The target was a SKP1 component POZ domain-containing protein from the melanogaster group of fruit flies, and the sequence used may represent just one domain of it. The binding site combined a strand near the N-terminus, a neighbouring helix bearing both leucines and polar side chains, and a loop further along the chain.

Target sequence: MVRFETRDGRTISVNLALLEKSLVIREMCRVGQVPEDEDFVLPLHGIHSNVLLKILLWAEYHEKHEEPAWVDSKDPLPAEEIELQISDWDKEFLRVEIDSICKIMEGCNYLDIPWLYKLCAQKLVFLSSREPETQFSGYVEKIPRFQDHFIEQIQKE

The binder was a nanobody (VHH) of 124 residues, which began as: DVQLVESGGGLVQPGGSLRLSCAYSGSTFSINYMDWYRQAPGKERELVAGIIVFRVLEADSTNYADSVKGRFTISRDSAKNTVYLQMNSLKPEDTAVYYCNADVETYYGNIDYWGQGTQVTVSS

Co-folded model of the target and the binder:
């Protein structure tokens, strides 16, 4: 169990097994950066408690699932091929408005969770065919690597 | 939609105890956390205690304002759809209207719902 303090000042106790998909948290554990606990609180001031809870819900569902090969692939795949590998649960998890998807994506960038990050990016690519681009302009600048993923998906279509 | 109804307020002597209840109903599995706030006359509303009831967490996570730590305890009974605030060792500065708040996840993001408030008066 590790205690995190989120941007909104809440302290949340989390079983670290739920954050196995976070490369940042895994690295901290591997190099001994997570002290034995008592009163230690790890600051996560880049993420709001609401966003962390959404990420933890996703992480619980996938606790025993392996990251699909397309997530780590250097070769871009067509969006429709990736879509066939996205579970119905993930599609329902991301059935929220664009602003919420972007907040989850920002949290995944902060925690370095490539699978969920790319699920969010894939959803934004899908929505870009149905929404005016002006809704994306501010998010593109705030979400590192989103431009690369977006260009890759467009080039495959 | 979430509906919140507070109860349990009243007049109590310094050093006494009260237990506030917040009954919630509606789309309750969408609730991420519930808080108690208080507002004294002429002051801003302030967070008193919060409880994260998200099922993924192995235990409920609780948070308290420094002014109430060790005296107040937040808890929940999911079978009764109720959150409690046990207030012990009450002081005159605890006098306020206490509000229950629920943070609910929706398609449009997170929305806060509020109860009507219950008065707590601590006087000698």
């Amino acid at each position: 169990m590790v205690r995190f303090e989120t941007r909104d000042g809440r302290t949340i106790s989390v079983n670290l097994a739920l954050l196995e998909k976070s490369l940042v948290i895994r690295e901290m554990c591997r190099v001994g950066q997570v002290p034995e606990d008592e009163d230690f609180v790890l600051p996560l001031h880049g993420i709001h408690s609401n966003v962390l809870l959404k990420i933890l819900l996703w992480a619980e569902y996938h606790e025993k699932h392996e990251e699909p090969a397309w997530v780590d692939s250097k070769d871009p795949l067509p969006a429709e091929e990736i879509e066939l590998q996205i579970s119905d649960w993930d599609k329902e998890f991301l059935r929220v408005e664009i602003d919420s998807i972007c907040k989850i994506m920002e949290g995944c960038n902060y925690l370095d969770i490539p699978w969920l990050y790319k699920l969010c990016a894939q959803k934004l690519v899908f929505l870009s065919s149905r929404e005016p681009e002006t809704q994306f302009s501010g998010y593109v600048e705030k979400i590192p690597r989103f431009q690369d993923h977006f260009i890759e998906q467009i080039q495959k279509e | 939609d979430v509906q919140l109804v507070e109860s349990g307020g009243g007049l109590v002597q310094p050093g006494g105890s009260l237990r506030l209840s917040c009954a919630y109903s509606g789309s309750t599995f969408s609730i991420n956390y519930m808080d108690w706030y208080r507002q004294a006359p002429g002051k801003e509303r302030e967070l008193v205690a919060g409880i994260i009831v998200f099922r993924v967490l192995e235990a409920d996570s609780t948070n308290y304002a420094d002014s109430v730590k060790g005296r107040f305890t937040i808890s929940r009974d999911s079978a009764k759809n109720t959150v409690y605030l046990q207030m012990n060792s009450l002081k005159p500065e605890d006098t306020a209207v206490y509000y229950c708040n629920a943070d609910v996840e929706t398609y449009y993001g997170n929305i806060d719902y509020w109860g009507q408030g219950t008065q707590v008066t601590v006087s000698s």

Residues are numbered sequentially along each chain, not by an antibody scheme. All structures and binding effects described here are model predictions, and experiments might show something different.

In the starting model, binder Y33, D35, S61 and N63 lay along the target strand from R10 to S13. CDR2 covered target I12, L53, L56 and L57, while CDR3 reached target N50, K54 and the loop from R95 to E97. Each trial made one or more substitutions in the binder and was compared with the parent sequence, meaning the best design up to that point.

## Trial 1: F54->N

F54->N in CDR2 was predicted to destabilize the complex severely and was discarded. In the parent sequence, the phenylalanine ring rested against target L53 and L57, whereas the variant could not be placed on the target with confidence. Asparagine is smaller and polar, so it probably made a poor cover for these leucines, whose side chains offer no hydrogen bonds to an amide.

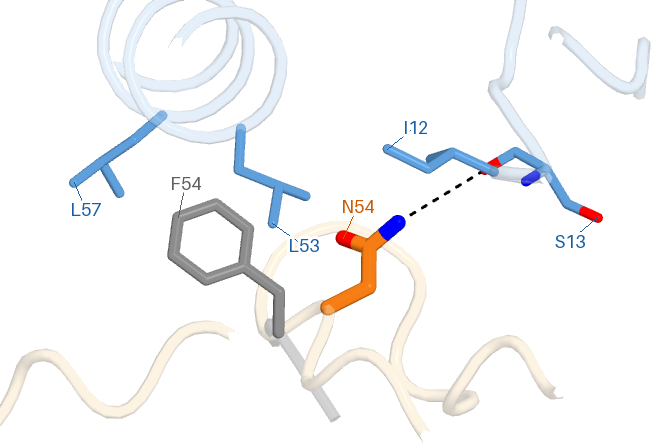
The F54->N site, with the old side chain in gray, the new one in orange, and target I12, S13, L53 and L57 in blue. The close-ups each come from a single predicted structure, whose polar contacts are dashed; the discussion ignores those that don't recur across predictions.

## Trial 2: L57->K

L57->K in CDR2 was predicted to improve binding, and the variant became the parent sequence. The binder's leucine had lain against target I12; the lysine instead made a hydrogen bond to target E60 involving the backbone. Binder E58 gained a main-chain hydrogen bond with target N15 and contact with L18, and binder Y33 reached target L53. In exchange, binder V56 lost contact with target E60, and binder S61 lost its bond to the backbone of target S13.

A positive side chain is plausible near a glutamate, but no salt bridge appeared. The benefit may have come from the way the whole loop settled.

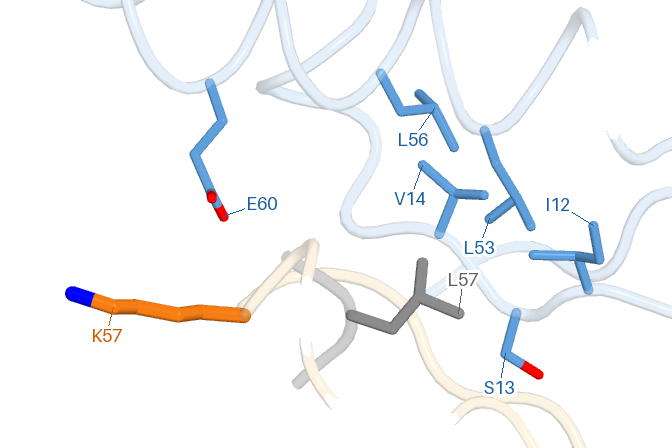
L57->K beside target I12, S13, V14, L53, L56 and E60.

## Trial 3: E105->D

With E105->D in CDR3, predicted binding was essentially unchanged, so the parent sequence stayed. Both acids lay against target K54 and formed a salt bridge with it, although the variant lacked a hydrogen bond between binder Y33 and target N50. Aspartate is one methylene shorter than glutamate, a difference that the flexible lysine could presumably absorb.

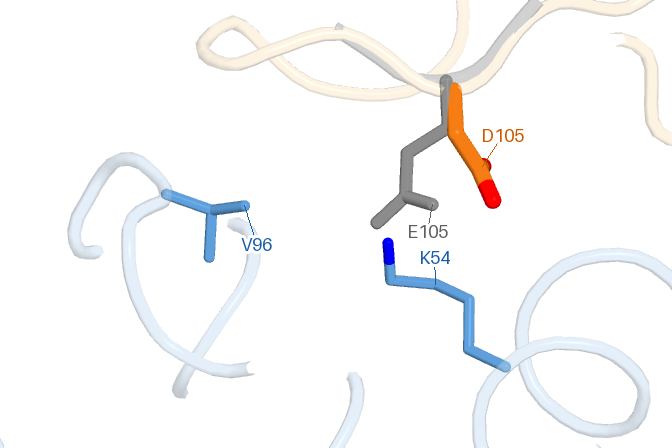
E105->D with target K54 and V96.

## Trial 4: Y107->R

The CDR3 substitution Y107->R was predicted to impair binding and was not kept. Tyrosine had spread across target R95, V96 and E97 while its backbone bonded to that of E97. Arginine preserved the backbone bond but lost the packing, and it formed no salt bridge with E97. This loop seemed better served by a broad aromatic ring than by a flexible, charged chain.

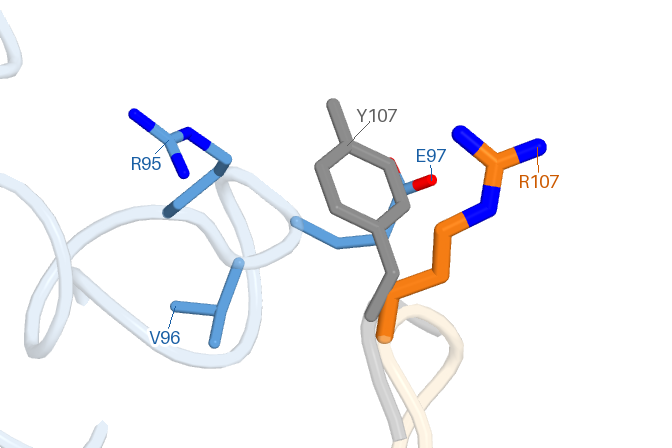
Y107->R next to target R95, V96 and E97.

## Trial 5: G50->A + T106->L

Together, G50->A + T106->L were predicted to destabilize the complex greatly, and neither was retained. Binder G50 in CDR2 had only grazed target R10, and T106 in CDR3 had only grazed target V96, yet the variant had no reliable binding arrangement. Such slight contacts do not explain the result. Either substitution might have disturbed the nanobody's own shape, but their effects could not be separated.

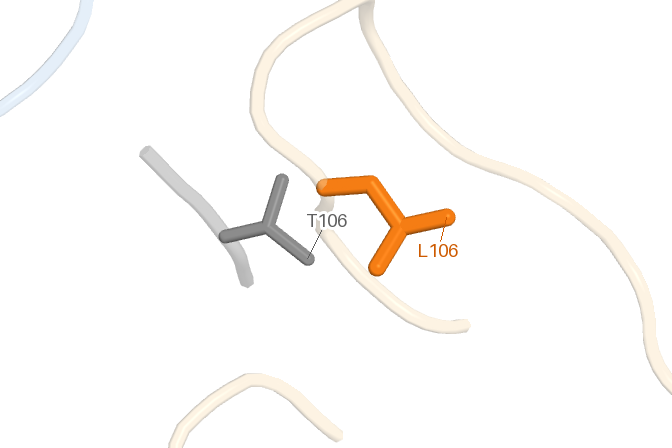
The T106->L site, with no target residue near enough to be drawn.

## Trial 6: Y33->A

Y33->A in CDR1 was predicted to impair binding severely, leaving the parent sequence in place. The tyrosine had touched both R10 on the target strand and L53 on the helix, and had hydrogen-bonded to target N50. With alanine there, the model could not settle on a trustworthy complex. A methyl group cannot span that distance, so the substitution probably removed a bridge between the two parts of the site.

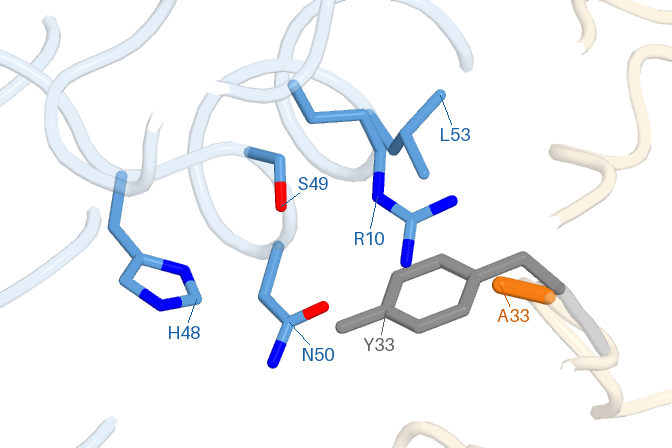
Y33->A laid onto the parent sequence's pose, with target R10, H48, S49, N50 and L53.

## Trial 7: R55->N + V56->W

The CDR2 pair R55->N + V56->W was predicted to destabilize the complex strongly and was dropped. Binder R55 had made only glancing contact with target L57 and E60, while binder V56 sat against target L56 and L57. The variant's placement was too uncertain to assign new contacts. Tryptophan may have been too bulky for the space that valine occupied, although losing the arginine could also have mattered.

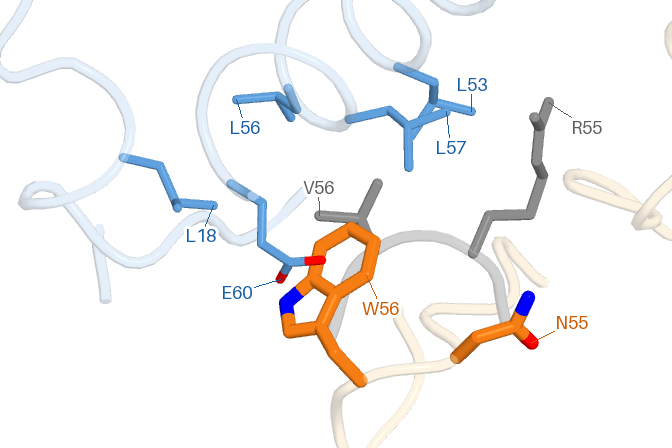
R55->N + V56->W laid onto the parent sequence's pose, with target L18, L53, L56, L57 and E60.

## Trial 8: E105->M + Y108->N

E105->M + Y108->N, both in CDR3, were predicted to impair binding greatly and were not carried forward. Binder E105 had formed the salt bridge with target K54, and Y108 had leaned on target E97. No dependable pose emerged for the variant. Methionine cannot supply the negative charge, and asparagine offers much less surface than tyrosine, so either loss, or both, could have been responsible.

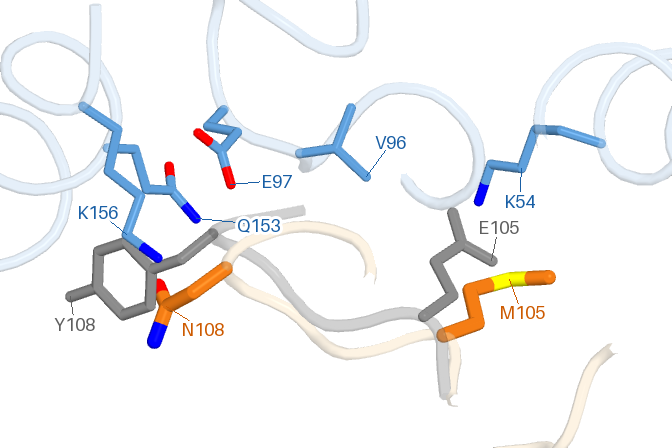
E105->M + Y108->N with target K54, V96, E97, Q153 and K156.

## Trial 9: D103->Y

D103->Y in CDR3 was predicted to destabilize the complex sharply, and the aspartate stayed. In the parent sequence it only brushed target N50, but the tyrosine variant could not be positioned convincingly. Losing so faint a contact hardly accounts for the outcome. More likely, the large ring crowded the interface or the neighbouring binder residues.

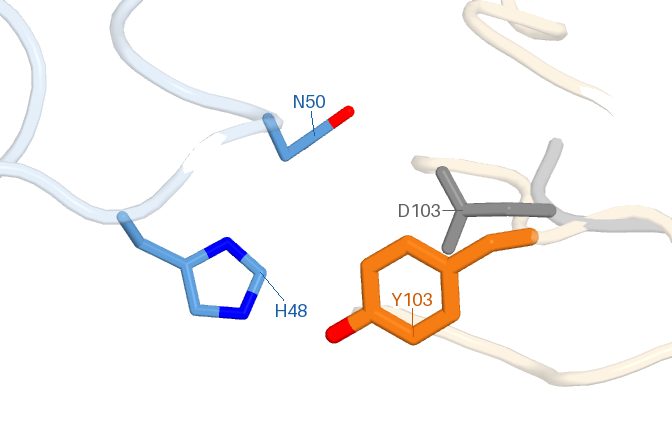
D103->Y near target H48 and N50.

## Trial 10: N110->W

N110->W in CDR3 was predicted to stabilize the complex and joined K57 in the parent sequence. Asparagine had reached only target N50. Tryptophan kept that contact and extended over target V51, K54, S100 and K103. Its broad indole ring probably helped by covering the valine and the hydrocarbon stems of the lysines, which can provide a packing surface despite their charged tips.

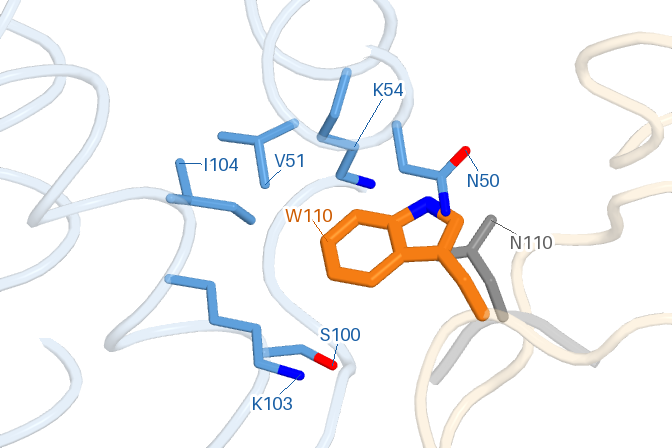
N110->W among target N50, V51, K54, S100, K103 and I104.

## Trial 11: K57->L

The reversion K57->L made no appreciable difference to predicted binding, so lysine was retained. Leucine gave up the hydrogen bond to target E60 and returned to target I12. Binder I52 gained packing against target R10 and L53, as did binder F54 against target L57. Meanwhile, binder Y33 lost contact with target N50, and binder E58 lost its packing and backbone bond with target N15.

These exchanges may have roughly cancelled. The advantage of lysine in trial 2 was not evident with W110 present, which suggests that it depended on the surrounding sequence.

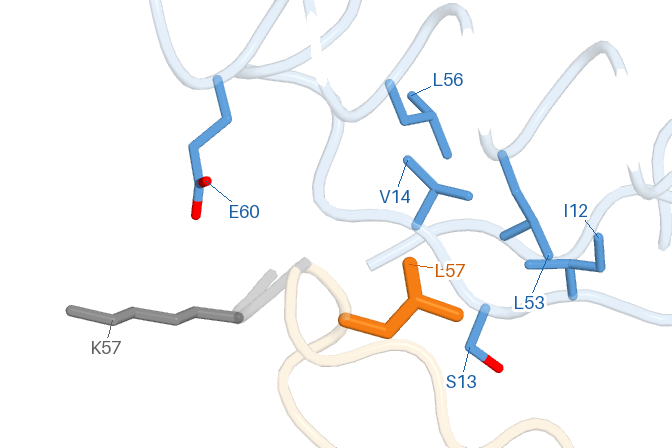
K57->L beside target I12, S13, V14, L53, L56 and E60.

## Trial 12: N32->L + D103->N

N32->L + D103->N, in CDR1 and CDR3 respectively, were predicted to improve binding, and both entered the parent sequence. Leucine maintained the contact with target L53 and added one with N50. At binder position 103, aspartate had by now been hydrogen-bonded to target N50, and asparagine preserved that bond. Binder I52 also gained contact with target L53, and binder F54 with target L57.

Leucine plausibly suited the nonpolar helix face, while asparagine, unlike the earlier tyrosine, shed the charge without adding bulk. Neither was tested alone, so the credit belongs to the pair.

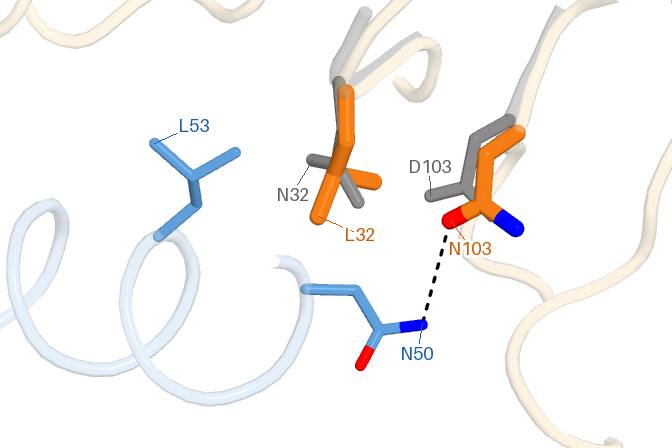
N32->L + D103->N with target N50 and L53.

## Trial 13: E105->D

Tried on the updated parent sequence, E105->D again left the predicted stability of the complex about the same and was not adopted. Aspartate retained the packing and salt bridge with target K54, and binder N63 gained contact with target T11. Agreement across two backgrounds suggested that the exact length of this acid mattered little.

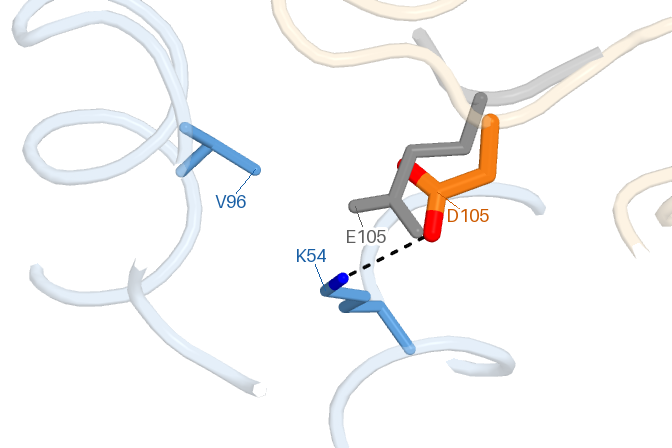
The E105->D site alongside target K54 and V96.

## Trial 14: I52->V

I52->V in CDR2 was predicted neither to improve nor to impair binding noticeably, and isoleucine remained. It had touched target I12 and L53, whereas the shorter valine reached only L53. Binder N63 again picked up contact with target T11. The position appeared to tolerate a slightly smaller branched, nonpolar side chain.

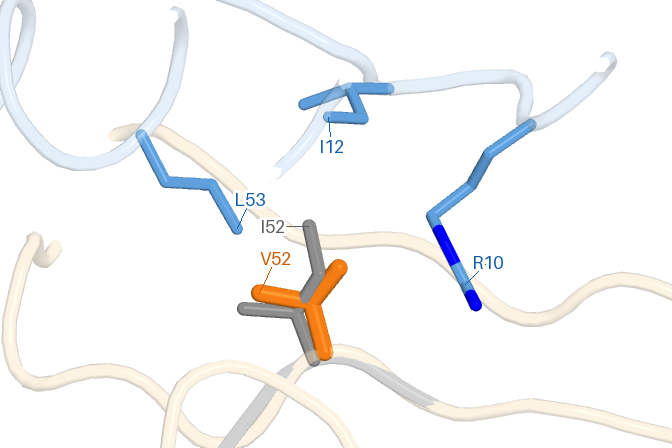
I52->V with target R10, I12 and L53.

## Trial 15: R55->V

R55->V in CDR2 was predicted to destabilize the complex and was set aside. In this parent sequence the arginine lay against target L57, while valine barely reached target L57 and E60. Further away, binder L32 lost contact with target L53, and binder N103 lost its hydrogen bond to target N50. Arginine's long stem may have helped seat the nanobody on the helix. That reading also fits trial 7, where a short asparagine occupied this position, although it came with another substitution.

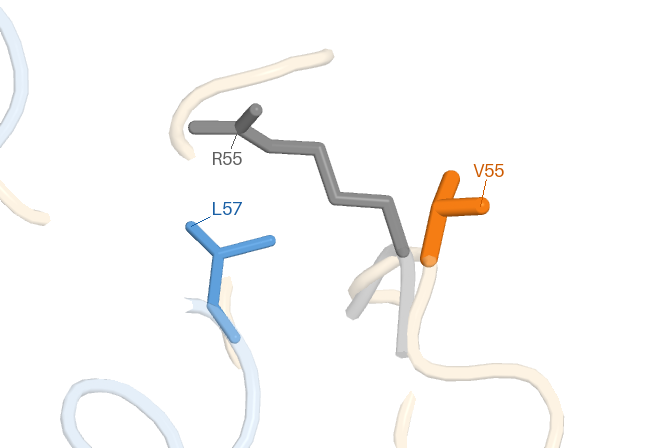
R55->V next to target L57.

## Trial 16: V56->L

Predicted binding held about level with V56->L in CDR2, and the parent sequence was kept. Leucine contacted target L56 and L57 just as valine had. Binder A59 and N63 gained contact with target V14 and T11, respectively. However, binder E58 came close to the likewise negative target E60, and binder N103 lost its bond to target N50. The extra packing may have been offset by these polar costs.

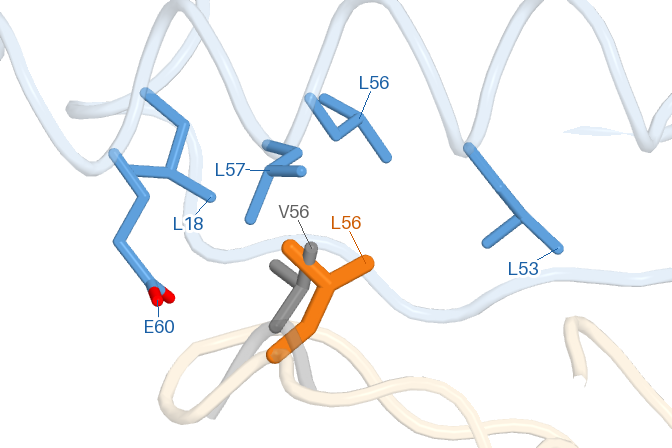
V56->L among target L18, L53, L56, L57 and E60.

## The resulting design

The best design overall carried N32->L + L57->K + D103->N + N110->W. It was predicted to bind far better than the starting nanobody, and its interface was modelled with confidence.

Final sequence: DVQLVESGGGLVQPGGSLRLSCAYSGSTFSILYMDWYRQAPGKERELVAGIIVFRVKEADSTNYADSVKGRFTISRDSAKNTVYLQMNSLKPEDTAVYYCNANVETYYGWIDYWGQGTQVTVSS

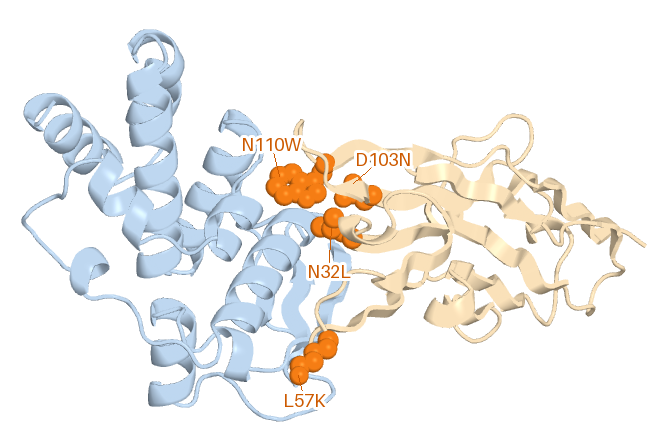
The whole final complex, with the target in pale blue, the binder in pale orange, and side chains that differ from the start as orange spheres.

## What this target wants from a binder

The predictions favored nonpolar cover for target L53, L56 and L57, supplied by an aromatic binder F54 and moderately sized aliphatic residues at positions 52 and 56. They also favored large rings at binder Y33 beside target R10, Y107 along the R95 to E97 loop, and W110 across the patch around target V51, K54 and K103.

Around this packing, the favored binder had a long arginine at 55, either acid at 105 facing target K54, and L32 together with N103 near target N50. Lysine at 57 helped initially, though leucine later did about as well. The salt bridge from binder D35 to target R10 and the bonds from binder D60, S61 and N63 to the target strand's backbone completed the interface, but were never tested by substitution.

The predictions argued against small replacements at binder positions 33, 54 and 55, arginine at 107, and a bulky ring at 103. They also disfavored G50->A + T106->L, R55->N + V56->W and E105->M + Y108->N, although those warnings apply to each pair as a whole.